Student: How does a binder grip a surface of aromatic rings, small nonpolar side chains and exposed backbone? That is the problem at this site on a DUF6194 domain-containing protein from Micromonospora.

The target is: MAFDTAPPPPTADDFAERIRALPDVAVVVADEASGAPEVAWGWRFFYVGPDRRLPFATLGESDMTGYDEESRLHRPGVFRLNLDLGRREFERVVGYPPARFADHRASIDFAVLDELLPNPLYGSAGWASVLNPGPRSLAEVERLIAYAHRRARHRRGSARDRSAP

The starting minibinder is: MSRLEKVKQEALGLVWFAKIFGADPEAAREAMRVVRNAPLSLAEIFREVLKFLERLGGNPLGYEIMLRYVERRFRELEEEDRRRR

Predicted complex (target, then binder):
Amino acid sequence: MAFDTAPPPPTADDFAERIRALPDVAVVVADEASGAPEVAWGWRFFYVGPDRRLPFATLGESDMTGYDEESRLHRPGVFRLNLDLGRREFERVVGYPPARFADHRASIDFAVLDELLPNPLYGSAGWASVLNPGPRSLAEVERLIAYAHRRARHRRGSARDRSAP
Amino acid sequence: MSRLEKVKQEALGLVWFAKIFGADPEAAREAMRVVRNAPLSLAEIFREVLKFLERLGGNPLGYEIMLRYVERRFRELEEEDRRRR
């Protein structure tokens, strides 16, 4: 007789906890206190350090109808993790540079789960996305979370060192 | 949610996400205030978002995609407002 002991797939909260535990991470949750409109409530934005200029990772569980709806996040339990990979790591993961994203966009199904894809909105800026990471993508997604975080820490350090009047 | 409320939420979301990804926070705050509080038609709501995007000194991530979307939505909503009189 067989037991079903497989662990449940990681949830959005599981990823949020993992990312928040990384060094020097600040999180903004879209809610009334952060001034977000109701349509955005529940989205989470992860930053290195307190300056909060640009996030290195975001996590969404709802569509922005008409604009960011191609991943169909209205489906129960579906979430999208988005990562700023930059040009080189984006190309390594996706197979072409961000500059070529527009050429490939029409052929991509942004609603597919457990597959690393260009981000629907920011792929041309080197952002990648994955819905509900699972058996196919989880190991790579964990590496990419660490990579995106490390990249953001280096960029933050460089920007501070080079600021001049 | 009424049609007006849905269009307002769409517009507010666009402005707020633009802020998160690099748009000037004060410009975003003002645009959101106008969309929330002023008595606007559907098209006028998106005209405010268009004005916000066109007046930015620096562009947020995804600026060109958002601008094209907002321009198209504005024209669609203008047509809708005309049909409703």
């Amino acid at each position: 007789m067989a037991f079903d002991t497989a662990p449940p797939p990681p949830t959005a909260d599981d990823f949020a906890e993992r990312i928040r535990a990384l060094p020097d991470v600040a999180v903004v949750v879209a809610d009334e206190a952060s001034g977000a409109p109701e349509v955005a409530w529940g989205w989470r934005f992860f930053y290195v350090g307190p300056d909060r200029r640009l996030p290195f990772a975001t996590l969404g569980e709802s569509d922005m109808t008409g604009y960011d709806e191609e991943s169909r996040l209205h489906r129960p339990g579906v979430f999208r993790l988005n990562l700023d990979l930059g040009r080189r790591e984006f190309e390594r993961v996706v197979g072409y540079p961000p500059a070529r994203f527009a050429d490939h966009r029409a052929s991509i199904d942004f609603a597919v789960l457990d597959e690393l894809l260009p981000n629907p909105l920011y792929g041309s800026a080197g952002w990648a996305s994955v819905l509900n990471p699972g058996p196919r993508s989880l190991a790579e997604v964990e590496r990419l979370i660490a990579y995106a975080h490390r990249r953001a820490r280096h960029r933050r350090g460089s920007a501070r060192d080079r600021s001049a009047p | 949610m009424s049609r007006l409320e849905k269009v307002k939420q769409e517009a507010l979301g666009l402005v707020w996400f633009a802020k998160i990804f690099g748009a000037d926070p004060e410009a975003a705050r003002e645009a959101m205030r106008v969309v929330r509080n002023a008595p606007l038609s559907l098209a006028e709501i998106f005209r405010e978002v268009l004005k916000f995007l066109e007046r930015l000194g620096g562009n947020p991530l995804g600026y060109e995609i958002m601008l094209r979307y907002v321009e198209r939505r504005f024209r669609e909503l203008e047509e809708e407002d005309r049909r409703r009189r």

Tutor: It has to cover nonpolar groups without stranding polar ones. Every structure and change in binding here is computed, not measured. Each round mutates the best design so far, the reference.

Student: What does Ile65→Ser/Tyr69→Asn do in binder helix 4?

Tutor: It is predicted to bind much worse. Ile65 rests on target Leu121, which serine only grazes. Tyr69 covers target Gly66 and Tyr67 and hydrogen-bonds to the Gly66 backbone, while asparagine finds no lasting partner. The shorter side chains probably cannot reach.

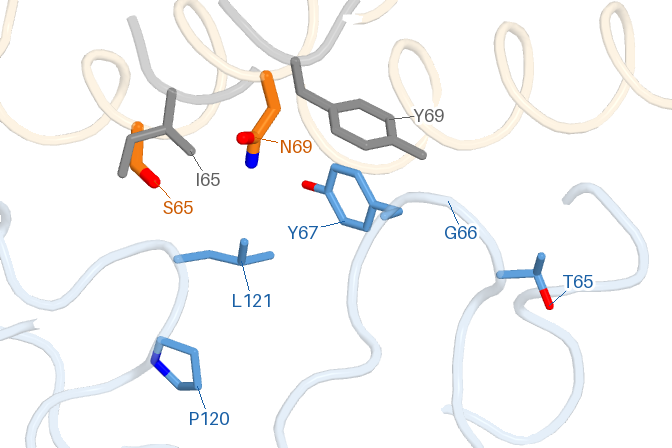
Ile65→Ser/Tyr69→Asn near target Gly66, Tyr67 and Leu121, with old side chains gray, new ones orange and target residues blue. These views use one predicted model apiece and draw its polar contacts as dashes; a bond that most other predictions lack is treated as absent in the text.

Student: And Phe17→Ile/Phe21→Tyr/Leu61→Trp?

Tutor: That scores far below the reference. Ile17 lacks phenylalanine's contacts with target Ala40, Trp43 and Phe45, Tyr21 loses target Thr58, and Trp61 trades target Tyr122 and Trp127 for Ala125. Lost aromatic packing is a plausible cause, though no mutation is isolated.

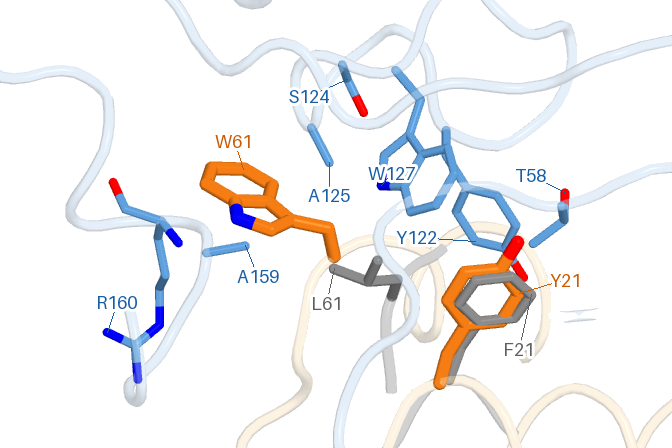
Phe21→Tyr/Leu61→Trp near target Thr58, Tyr122, Ala125 and Trp127.

Student: What about Asn59→Gln/Glu64→Asp?

Tutor: Predicted affinity is higher, and this becomes the reference. Neither binder position steadily touches the target, before or after, and binder Tyr69 loses its hydrogen bond to target Gly66. The contacts do not explain the gain.

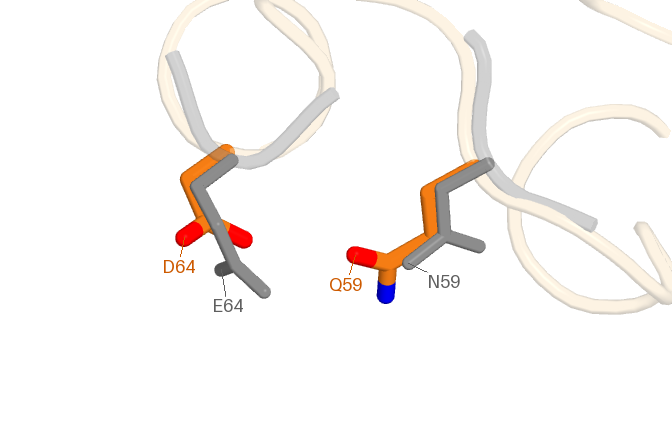
Asn59→Gln/Glu64→Asp, with no target residue close enough to draw.

Student: How does Phe21→Met/Ile65→Pro/Tyr69→Gln fare?

Tutor: It is predicted to destabilize the complex greatly. Met21 keeps the ring's partners and Pro65 still meets target Leu121, but Gln69 gives up target Gly66 and a hydrogen bond to the target's Thr65 backbone. Binder Gln9 also loses its bonds to the backbone of target Glu38 and Val39. Proline, lacking an amide hydrogen, may disturb helix 4.

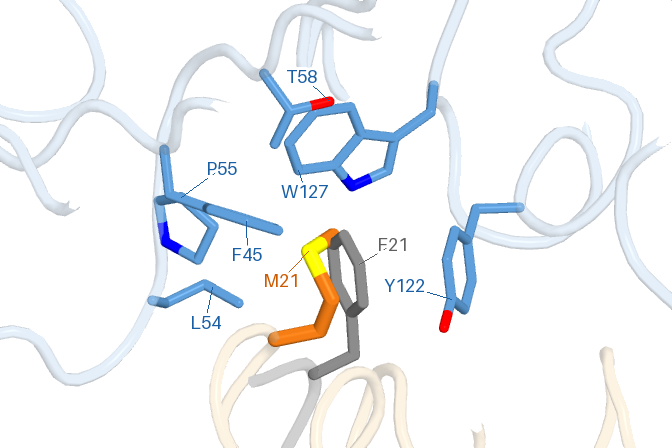
Phe21→Met among target Phe45, Pro55, Thr58, Tyr122 and Trp127.

Student: What happens with Trp16→Tyr/Met66→Leu?

Tutor: The pair is computed to be favorable and is carried forward. Tyr16 fits against the same target residues as tryptophan: Ala30, Ala36, Pro37, Ala40 and Phe45. Leu66, like methionine, leans on target Tyr67. With partners unchanged, a snugger fit at either position is only a guess.

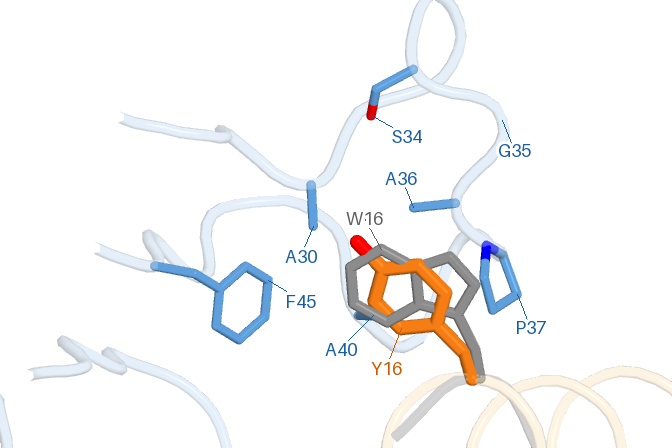
Trp16→Tyr beside target Ala30, Ala36, Pro37, Ala40 and Phe45.

Student: And Ile20→Met/Ala27→Val/Leu56→Val?

Tutor: This is predicted to bind better, so all three join the reference. Ile20 touches target Phe45 and Pro55, whereas the longer, unbranched methionine spans target Val28, Phe45 and Tyr47, with its backbone hydrogen-bonded to Tyr47. Binder Phe21 gains target Phe45, and binder Gly22 pairs backbones with target Arg53. Neither valine has a steady target contact, but they could contribute through the binder's fold.

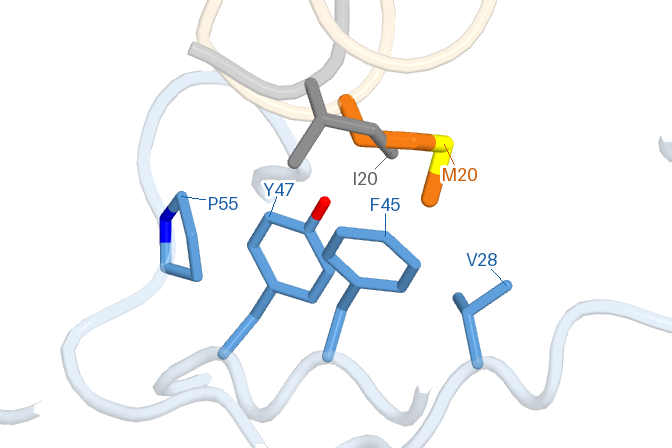
Ile20→Met near target Val28, Phe45, Tyr47 and Pro55.

Student: What comes of Tyr16→Lys/Leu61→Gln/Leu66→Gln?

Tutor: Predicted affinity is much lower, and the binder shifts position. Lys16 leaves tyrosine's nonpolar patch and hydrogen-bonds to the backbone of target Ala33. Gln61 retains only target Trp127, and Gln66 loses target Tyr67. These surfaces probably offer polar groups too little in return for shedding water.

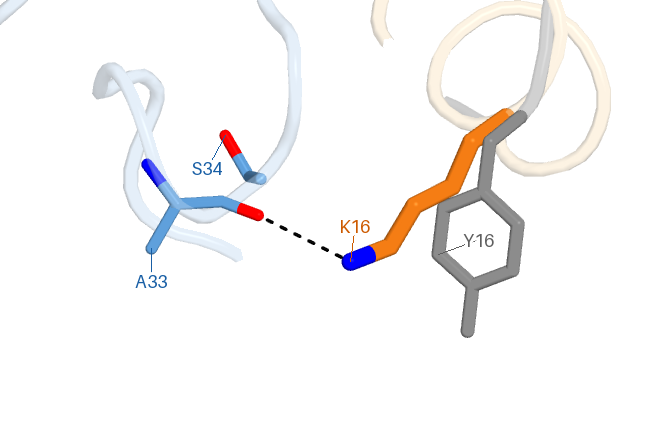
Tyr16→Lys near target Ala33 and Ser34, with the old binder laid onto the new pose.

Student: What about Leu14→Lys/Arg36→Phe?

Tutor: It is computed to be strongly unfavorable. Leu14 bridges target Met64 and Tyr67, but lysine keeps only Tyr67. Phe36 cannot replace arginine's hydrogen bond to the backbone of target Gly35, and binder Gln9 loses both its bonds. A charge beside a nonpolar patch may be part of the cost.

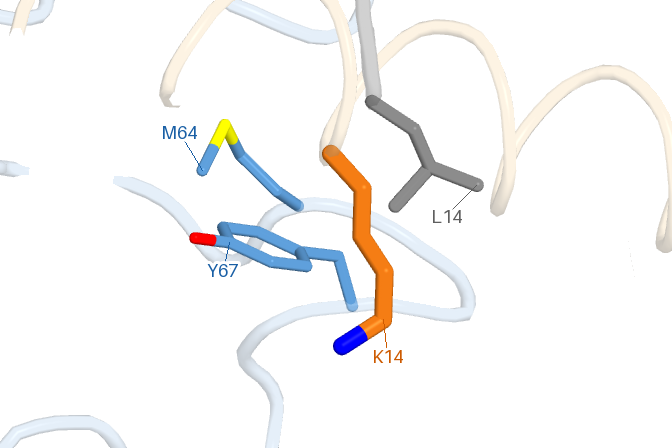
Leu14→Lys beside target Met64 and Tyr67.

Student: And Phe17→Gly/Tyr69→His?

Tutor: This round scores below the reference. Glycine has no side chain to fill the ring's place among target Ala40, Trp43, Phe45 and Met64, and it may loosen helix 1. His69 merely brushes target Gly66 and Tyr67, which tyrosine covers.

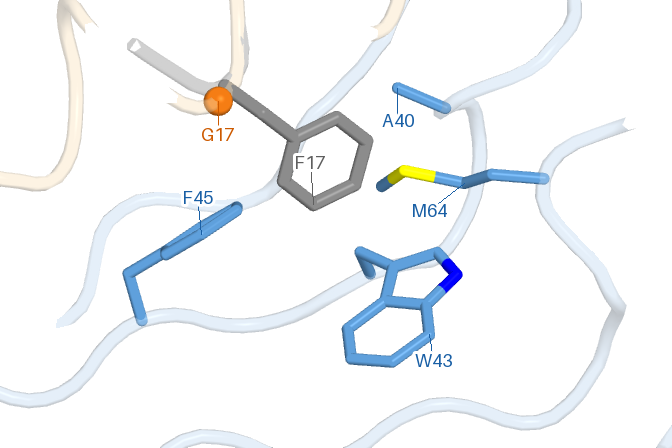
Phe17→Gly near target Ala40, Trp43, Phe45 and Met64.

Student: How about Phe17→Gln/Leu61→Phe/Tyr69→Gln?

Tutor: Predicted affinity is about unchanged, and the reference stays. Gln17 abandons the ring's partners but hydrogen-bonds to target Tyr67 and lies against target Leu121 and Tyr122. Phe61 keeps leucine's partners and adds target Leu54, while Gln69 scarcely reaches the target. The new contacts may offset the losses, so neither Phe17 nor Tyr69 appears indispensable.

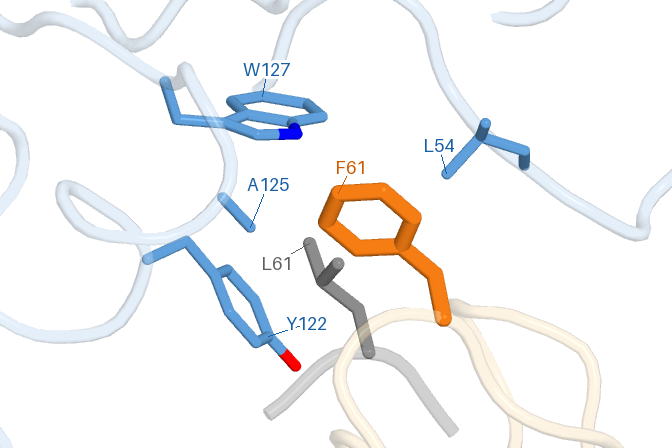
Leu61→Phe among target Leu54, Tyr122, Ala125 and Trp127.

Student: What does Glu10→Met/Leu66→Lys/Tyr69→Ala do?

Tutor: It is predicted to bind far worse. Met10 settles closer to target Thr65 and Gly66, and Lys66 adds hydrogen bonds to target Tyr67 and Tyr122. However, Ala69 loses nearly all of tyrosine's packing. That loss, perhaps with the cost of partly burying lysine, seems to outweigh the additions.

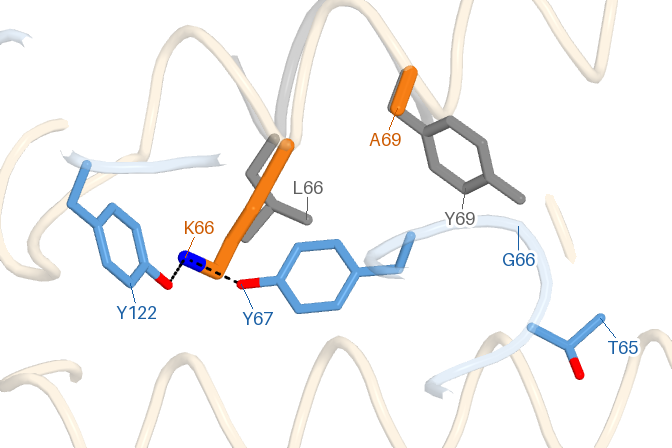
Leu66→Lys/Tyr69→Ala near target Thr65, Gly66, Tyr67 and Tyr122.

Student: And Leu14→His/Met20→Leu/Leu61→Met?

Tutor: The combination scores far below the reference. His14 loses target Met64, and Leu20 keeps target Phe45 but not Val28 or Tyr47. Met61 retains leucine's partners and adds target Leu54, so suspicion falls on the first two mutations, without proof.

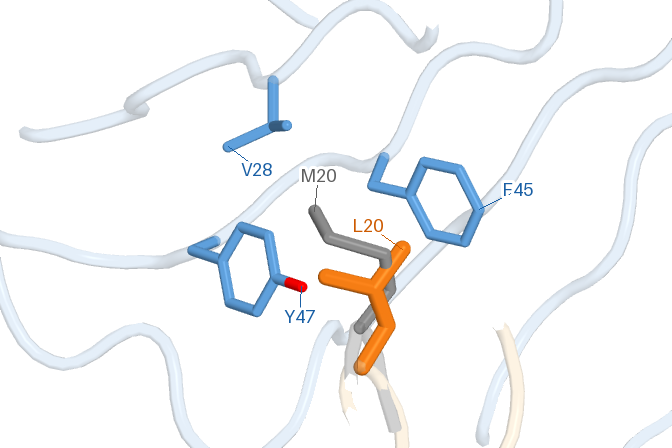
Met20→Leu near target Val28, Phe45 and Tyr47.

Student: What happens with Leu12→Gln/Arg36→Lys?

Tutor: It is computed to be roughly neutral and is not kept. Gln12 rests on target Pro37 as leucine does, while Lys36 drops the hydrogen bond to target Gly35. That bond therefore seems dispensable, suggesting that its loss alone does not explain Leu14→Lys/Arg36→Phe.

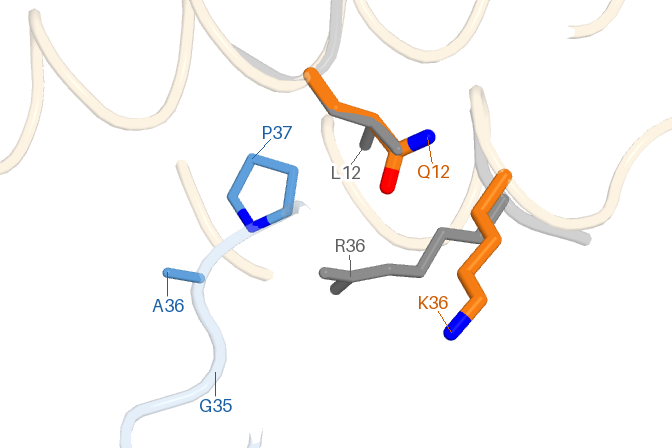
Leu12→Gln/Arg36→Lys beside target Gly35, Ala36 and Pro37.

Student: How does Glu10→Tyr/Phe17→Leu/Phe21→Met fare?

Tutor: It is predicted to destabilize the complex. Tyr10 gains target Gly66 and Tyr67, but Leu17 exchanges all the ring's partners for target Tyr67, and Met21 loses target Thr58. Binder Gln9's hydrogen bonds also disappear. Shape seems to matter here as well as hydrophobicity.

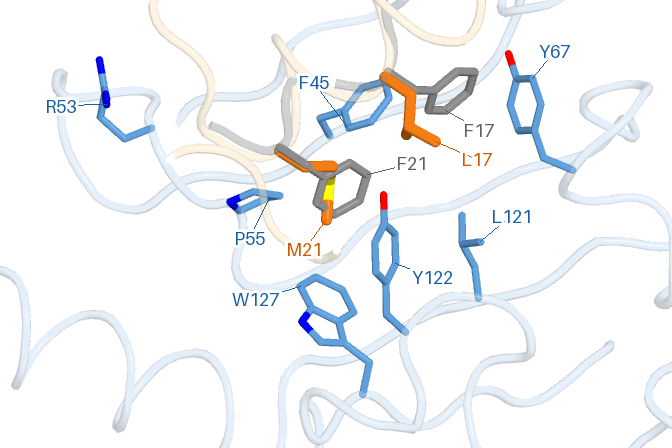
Phe17→Leu/Phe21→Met near target Phe45, Pro55, Tyr67, Tyr122 and Trp127.

Student: And Leu14→Phe/Leu66→Val/Tyr69→Ser?

Tutor: Predicted affinity is lower. Phe14 swaps target Met64 for Gly66, Val66 still meets target Tyr67, and Ser69 only skims the loop that tyrosine covers. Poorer coverage of that loop is a likely reason.

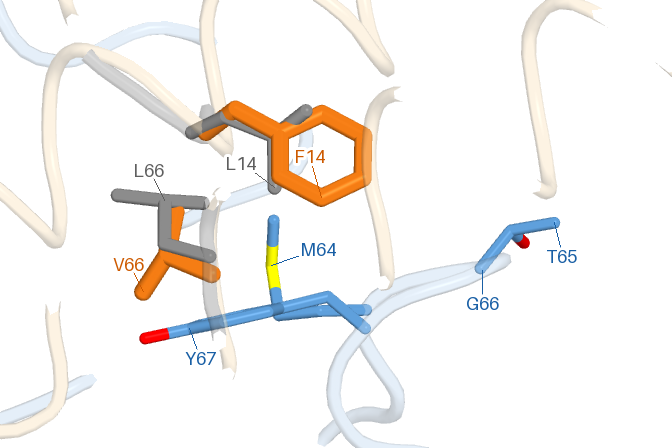
Leu14→Phe/Leu66→Val near target Met64, Thr65, Gly66 and Tyr67.

Student: Which design is best overall?

Tutor: The one carrying Trp16→Tyr/Ile20→Met/Ala27→Val/Leu56→Val/Asn59→Gln/Glu64→Asp/Met66→Leu. It is predicted to bind far better than the start, with a confidently modelled interface.

Its sequence is: MSRLEKVKQEALGLVYFAKMFGADPEVAREAMRVVRNAPLSLAEIFREVLKFLERVGGQPLGYDILLRYVERRFRELEEEDRRRR

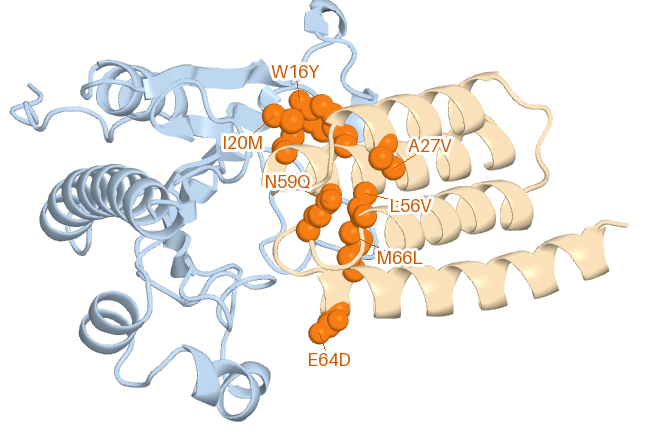
The final complex, with the target pale blue, the binder pale orange and side chains that differ from the start as orange spheres.

Student: So what does this target want from a binder?

Tutor: The predictions favor a nonpolar face on helix 1. Tyr16 lies on the target's alanine-rich patch around Pro37, Phe17 meets target Trp43 and Phe45, Met20 reaches target Val28 and Tyr47, and Phe21 sits among target Pro55, Tyr122 and Trp127. Binder Leu14, Leu66 and Tyr69 surround target Tyr67, while hydrophobic residues at binder positions 61 and 65 cover target Trp127 and Leu121. Binder Gln9 supplies hydrogen bonds to the target's backbone.

They disfavor combinations that put lysine at binder positions 14, 16 or 66, and those that replace Phe21. Removing the rings at 17 or 69 is also computed to be unfavorable, except once, when new contacts form elsewhere. Binder positions 12 and 36 look more tolerant. Because every round changes several residues, each single-position preference remains an inference.